An aspartate on a β-strand, lying where an acidic patch meets a run of hydrophobic side chains, was the most distinctive residue of this site. It belongs to the target, a polymerase beta nucleotidyltransferase domain-containing protein from unclassified Elusimicrobiota, and the binder was a nanobody. All structures and binding effects described here were estimated by modelling, and none was tested experimentally.

Target sequence: MAKRQVSPREVIYRYVRLLEKKIHVDQVILFGSTSMEKIGVNSDIDLVVLSNDFKKMNFLKRLEFLSCTRGRKCISVAMDIIGYTKEEFSRLSKESMILSEVKRNGQVVWSR

Starting nanobody: EVQLVESGGGLVQAGGSLRLSCVASGITVRTSPLAWYRQPPGNERDWVATILLRRIAYADSVKGRFTVSRDNAKNTLYLQMNSLEPEDTATYYCWDHLHRIWGQGTLVTVSS

Residues are numbered sequentially along each chain, without an antibody numbering scheme. In the starting model, the binder's CDR2 loop faced the target's Asp80, its acidic neighbours Asp44 and Asp46, and the hydrophobic Phe31, Ile82, Ile98 and Leu99. CDR1 reached Asp80 and the helix bearing Phe59 and Leu63, while CDR3 lay against Phe59, Tyr84 and Arg91. Each trial made one edit to the parent, meaning the best design up to that point, and was judged against it.

## Trial 1: Leu53Phe

The binder's Leu53, in CDR2, rested against the target's Phe31, Asp46, Asp80 and Ile82. Here Leu53Phe lowered predicted binding. Phenylalanine met the same residues, and the binder's Thr31 picked up a contact with Ile82. The contacts alone did not explain the loss, though a flat, larger ring may have fitted this spot less comfortably than leucine.

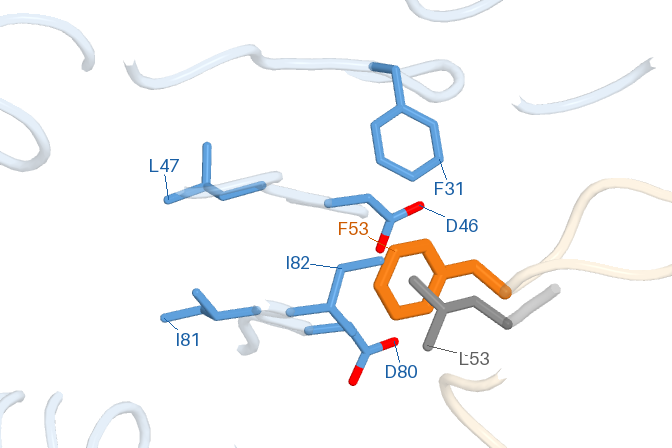
Leu53Phe beside the target's Phe31, Asp46, Asp80 and Ile82, with the old side chain in gray, the new one in orange and target residues in blue. In every panel, a dashed line is a polar contact in that particular model; the description keeps to bonds found in a majority of the models.

## Trial 2: His97Pro

In CDR3, His97 touched the target's Ser96 and hydrogen-bonded to Arg91 through the backbone. As far as predicted binding went, His97Pro was severely detrimental. The variant could not be placed reliably on the target. Proline lacks an amide hydrogen and restricts the backbone, so it may have distorted the stretch that engaged Arg91.

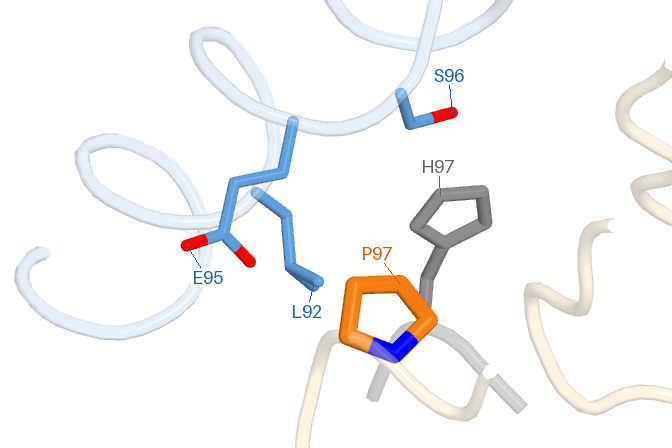
His97Pro with the target's Leu92, Glu95 and Ser96.

## Trial 3: Arg55Val

The binder's Arg55, in CDR2, lay across the target's Phe31 and Ile98. Our model suggested that Arg55Val greatly hindered recognition of the target, and no dependable complex emerged. Arginine has a long hydrocarbon stem that can cover nonpolar surface, and valine was probably too short to replace it.

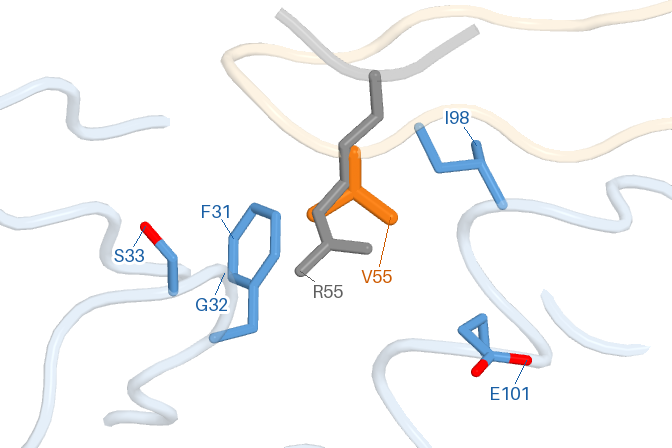
Arg55Val near the target's Phe31, Gly32, Ile98 and Glu101.

## Trial 4: Arg100Trp

Arg100, in the binder's CDR3, sat against the target's Arg91, bringing like charges close together. Arg100Trp likely made the nanobody a much looser binder than the parent in the prediction. Its placement became uncertain, so removing an apparent repulsion was not enough. Tryptophan may have been too bulky, or the positive charge may have been useful near the target's Glu95.

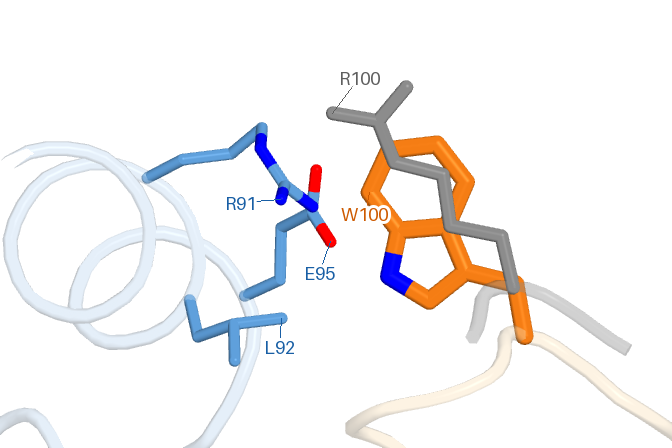
Arg100Trp with the target's Arg91, Leu92 and Glu95.

## Trial 5: Leu53Tyr

This edit put tyrosine where the binder's Leu53 met the target's Phe31, Asp46, Asp80 and Ile82. On a quick computed reading, Leu53Tyr seemed to hurt binding badly. No trustworthy arrangement was found. A hydroxyl could in principle bond to an aspartate, but it lengthens a ring that may already have been too large.

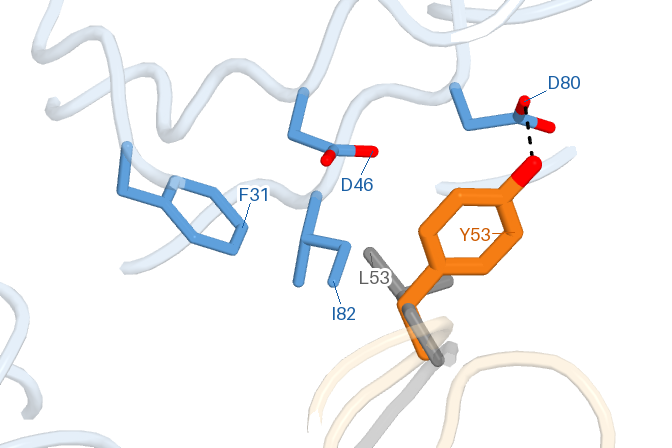
Leu53Tyr among the target's Phe31, Asp46, Asp80 and Ile82.

## Trial 6: Ile56Asp

The binder's Ile56, in CDR2, only grazed the target's Ile98. The Ile56Asp variant was predicted to lose much of its affinity and had no convincing bound position. So faint a contact did not account for this. Isoleucine may have supported the loop's shape, or a negative charge may have been unwelcome near the acidic patch.

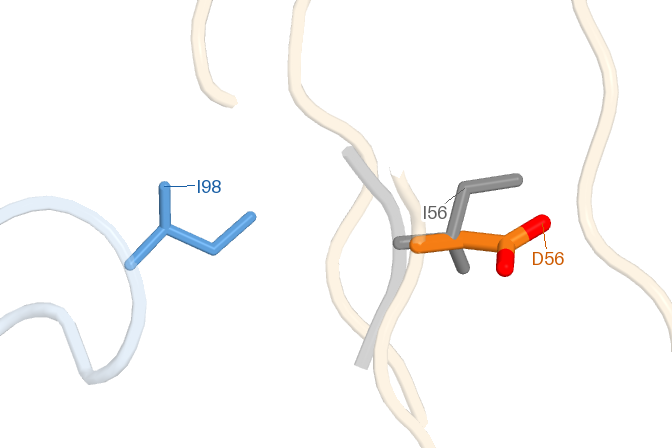
Ile56Asp beside the target's Ile98, with the variant laid onto the parent's pose.

## Trial 7: Leu98Lys

In CDR3, the binder's Leu98 nestled among the target's Phe59, Tyr84 and Glu88 and shared a backbone hydrogen bond with Arg91. Here Leu98Lys sharply lowered modelled binding, leaving the complex poorly defined. Lysine would bring a charge into partly aromatic surroundings near Arg91, a cost that pairing with Glu88 apparently could not repay.

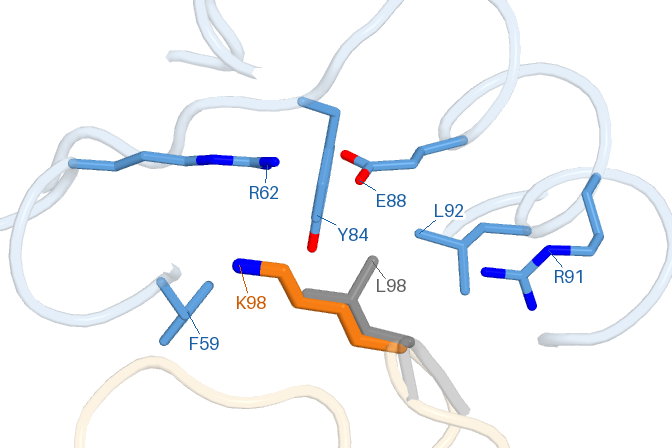
Leu98Lys laid onto the parent's pose, with the target's Phe59, Tyr84, Glu88 and Arg91.

## Trial 8: Leu52Gly

The binder's Leu52, in CDR2, pressed against the target's Ile82, Ile98 and Leu99. For predicted binding to the target, Leu52Gly was strongly detrimental. The model could not settle on a binding mode. Removing the side chain presumably left a gap in this hydrophobic cluster and made the loop more flexible.

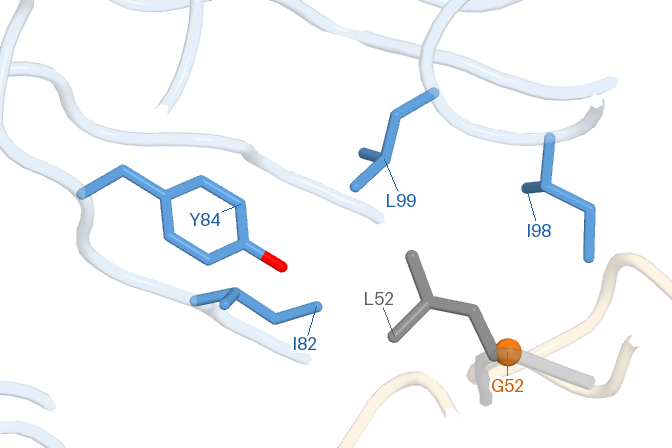
Leu52Gly laid onto the parent's pose, with the target's Ile82, Tyr84, Ile98 and Leu99.

## Trial 9: Thr28Pro

Thr28, in the binder's CDR1, brushed the target's helical Phe59, Leu60 and Leu63. Our model suggested that Thr28Pro greatly enhanced recognition of the target. Proline now packed properly against these residues, and the binder's Ala57 gained a contact with the target's Met97. The nonpolar ring probably suited this greasy face better than a hydroxyl did, and it may also have steadied the loop. This variant became the parent.

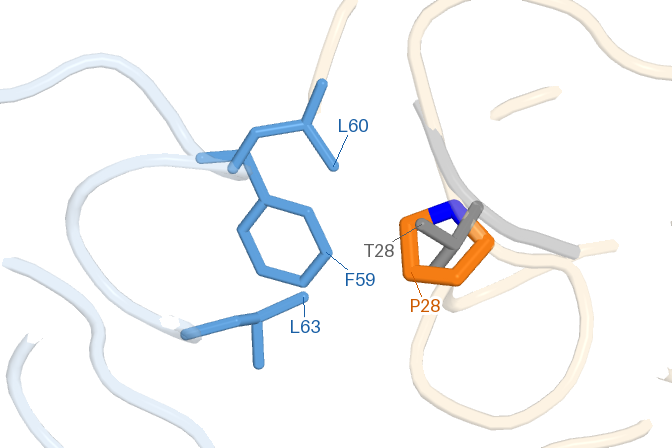
Thr28Pro against the target's Phe59, Leu60 and Leu63.

## Trial 10: Leu52Glu

In the parent, now carrying Pro28, Leu52 still contacted the target's Ile82, Ile98 and Leu99. Leu52Glu was expected to make a far looser binder, and it yielded no reliable complex. Burying a carboxylate among hydrocarbons means stripping away its water without supplying a partner. Together with the glycine result, this suggested that the position needed nonpolar bulk.

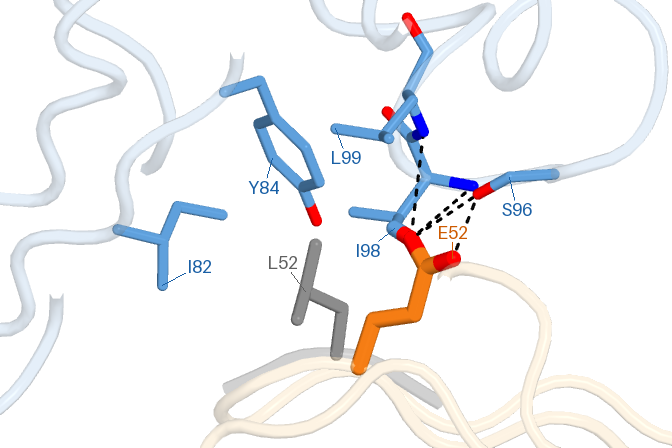
Leu52Glu with the target's Ile82, Tyr84, Ile98 and Leu99.

## Trial 11: Ile51Glu

The binder's Ile51, in CDR2, made only glancing contact with the target's Ile98. In the computed comparison, Ile51Glu seemed to hurt binding greatly. The bound arrangement became doubtful, for reasons the interface contacts did not reveal. This position usually points into a nanobody's core, so a charge might have unsettled the base of the loop.

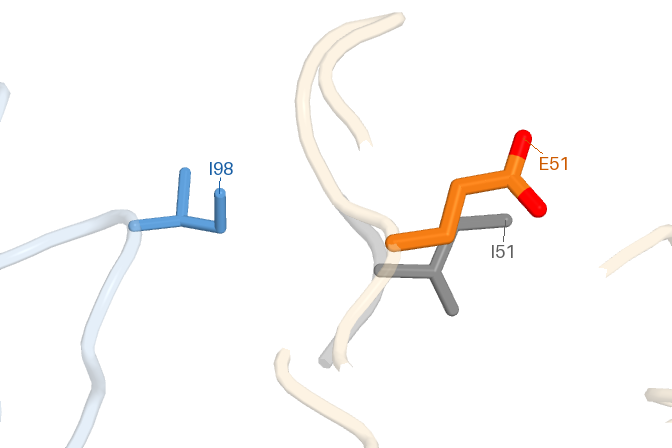
Ile51Glu near the target's Ile98.

## Trial 12: Arg54Asp

The binder's Arg54, in CDR2, leaned on the target's Asp44 and formed salt bridges with Asp44, Asp46 and Asp80. The Arg54Asp variant was predicted to suffer a large loss of affinity, with no credible placement on the target. Reversing the charge most likely turned attraction to the aspartate cluster into repulsion.

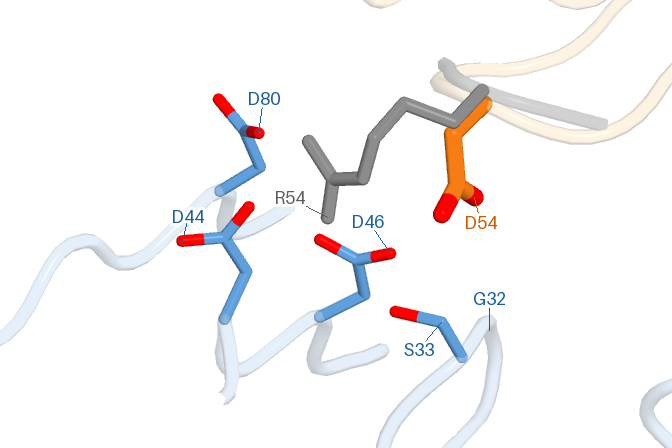
Arg54Asp laid onto the parent's pose, facing the target's Asp44, Asp46 and Asp80.

## Trial 13: Leu53Tyr with Pro28 present

Tyrosine was tried again at the binder's Leu53, which still touched the target's Phe31, Asp46, Asp80 and Ile82. Here Leu53Tyr lowered predicted binding steeply. Once more the complex was uncertain, suggesting a local misfit that the improved CDR1 could not offset.

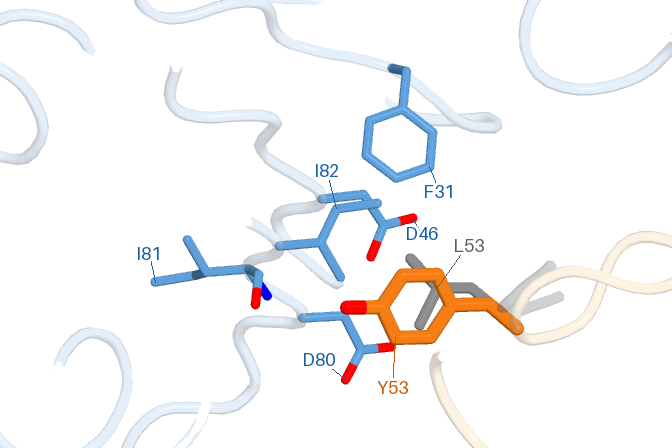
Leu53Tyr in the Pro28 design, with the target's Phe31, Asp46, Asp80 and Ile82.

## Trial 14: Leu98Arg

This edit replaced the binder's Leu98, which lay against the target's Phe59, Tyr84 and Glu88 and made a backbone hydrogen bond with Arg91. As far as modelled binding went, Leu98Arg was highly detrimental. Like lysine, arginine gave no well-supported complex. Both results pointed to a pocket that preferred a compact hydrophobe to a long cation.

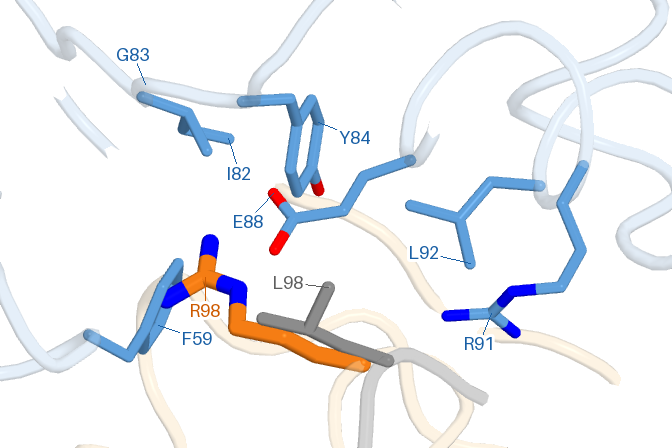
Leu98Arg laid onto the parent's pose, among the target's Phe59, Tyr84, Glu88 and Arg91.

## Trial 15: Thr31Tyr

In this parent, the binder's Thr31, in CDR1, touched the target's Leu63. Our model suggested that Thr31Tyr enhanced recognition of the target. Tyrosine reached Phe59, Leu63 and Asp80 and hydrogen-bonded to Asp80, although the binder's Arg55 lost a hydrogen bond to the backbone of the target's Gly32. Tyrosine plausibly suited this boundary because its ring covered the nonpolar helix while its hydroxyl met the acid. The edit was carried forward alongside Thr28Pro.

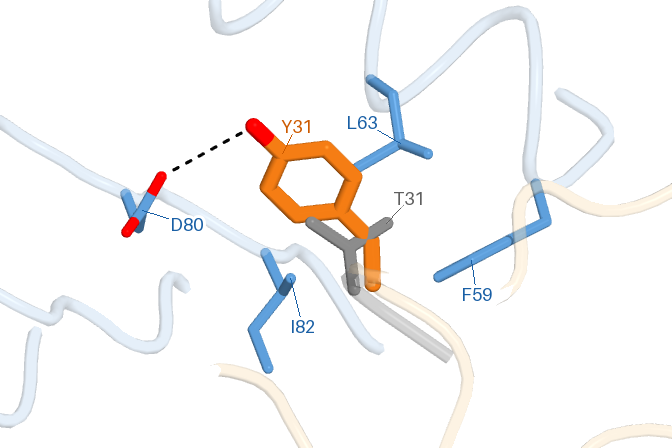
Thr31Tyr with the target's Phe59, Leu63, Asp80 and Ile82.

## Trial 16: Leu53Arg

With Pro28 and Tyr31 in place, the binder's Leu53 contacted the target's Phe31, Asp46 and Asp80. By prediction, Leu53Arg likely made a much looser binder than the parent. Yet arginine kept those contacts, reached Ile82 and formed salt bridges with Asp46 and Asp80, while the binder's Leu52 traded the target's Ile82 for Phe31. The added contacts did not explain the outcome. Arginine may have crowded the site, as the aromatic rings perhaps did, and competed for aspartates already paired with the binder's Arg30 and Arg54.

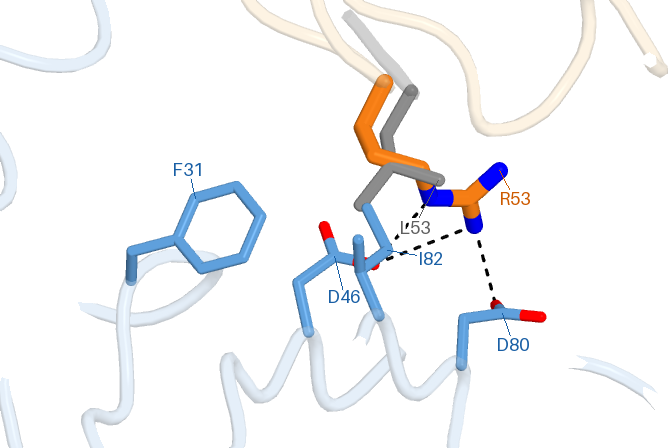
Leu53Arg among the target's Phe31, Asp46, Asp80 and Ile82.

## Trial 17: Arg55Tyr

The binder's Arg55 still covered the target's Phe31 and Ile98. In the computed comparison, Arg55Tyr seemed about neutral for binding. Tyrosine preserved both contacts, added Gly32 and Asp46, and hydrogen-bonded to Asp46. Set beside the valine result on the earlier parent, this suggested that reach mattered more here than positive charge. The parent kept Arg55.

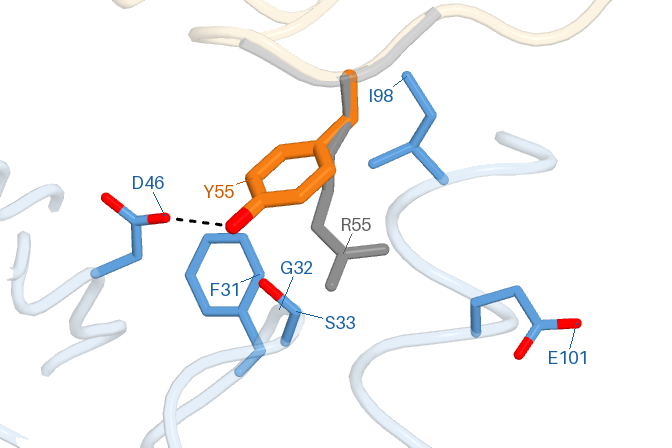
Arg55Tyr with the target's Phe31, Gly32, Asp46 and Ile98.

## The resulting design and what the target wants

The best design carried Thr28Pro and Thr31Tyr. It was predicted to bind far better than the starting nanobody, with a confidently modelled interface.

Final sequence: EVQLVESGGGLVQAGGSLRLSCVASGIPVRYSPLAWYRQPPGNERDWVATILLRRIAYADSVKGRFTVSRDNAKNTLYLQMNSLEPEDTATYYCWDHLHRIWGQGTLVTVSS

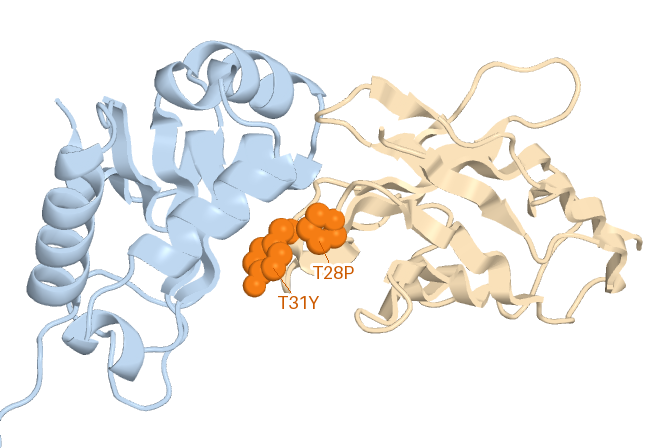
The whole final complex, with the target in pale blue, the binder in pale orange and the side chains changed by Thr28Pro and Thr31Tyr as orange spheres.

The predictions favored a binder that covered the target's Phe59, Leu60 and Leu63 with nonpolar rings, using proline at position 28 and, at 31, a tyrosine that also bonded to Asp80. In CDR2 they favored leucine at 52 for the hydrophobic cluster, leucine at 53, arginine at 54 for the aspartates, and a long side chain such as arginine or tyrosine at 55. In CDR3 they favored keeping His97 and Leu98, with their backbone bonds to the target's Arg91, and Arg100, which formed a salt bridge with Glu95 in the final model. The binder's Arg30, Trp47, Thr50 and His99 also made contacts but were never varied.

The predictions argued against acidic residues at binder positions 51, 52, 54 and 56, shortened side chains at 52 and 55, and larger ones at 53. They also disfavored proline at 97, positive charge at 98 and tryptophan at 100. Overall, they favored better coverage of the target's hydrophobic helix by CDR1, with the existing fit of CDR2 and CDR3 left intact.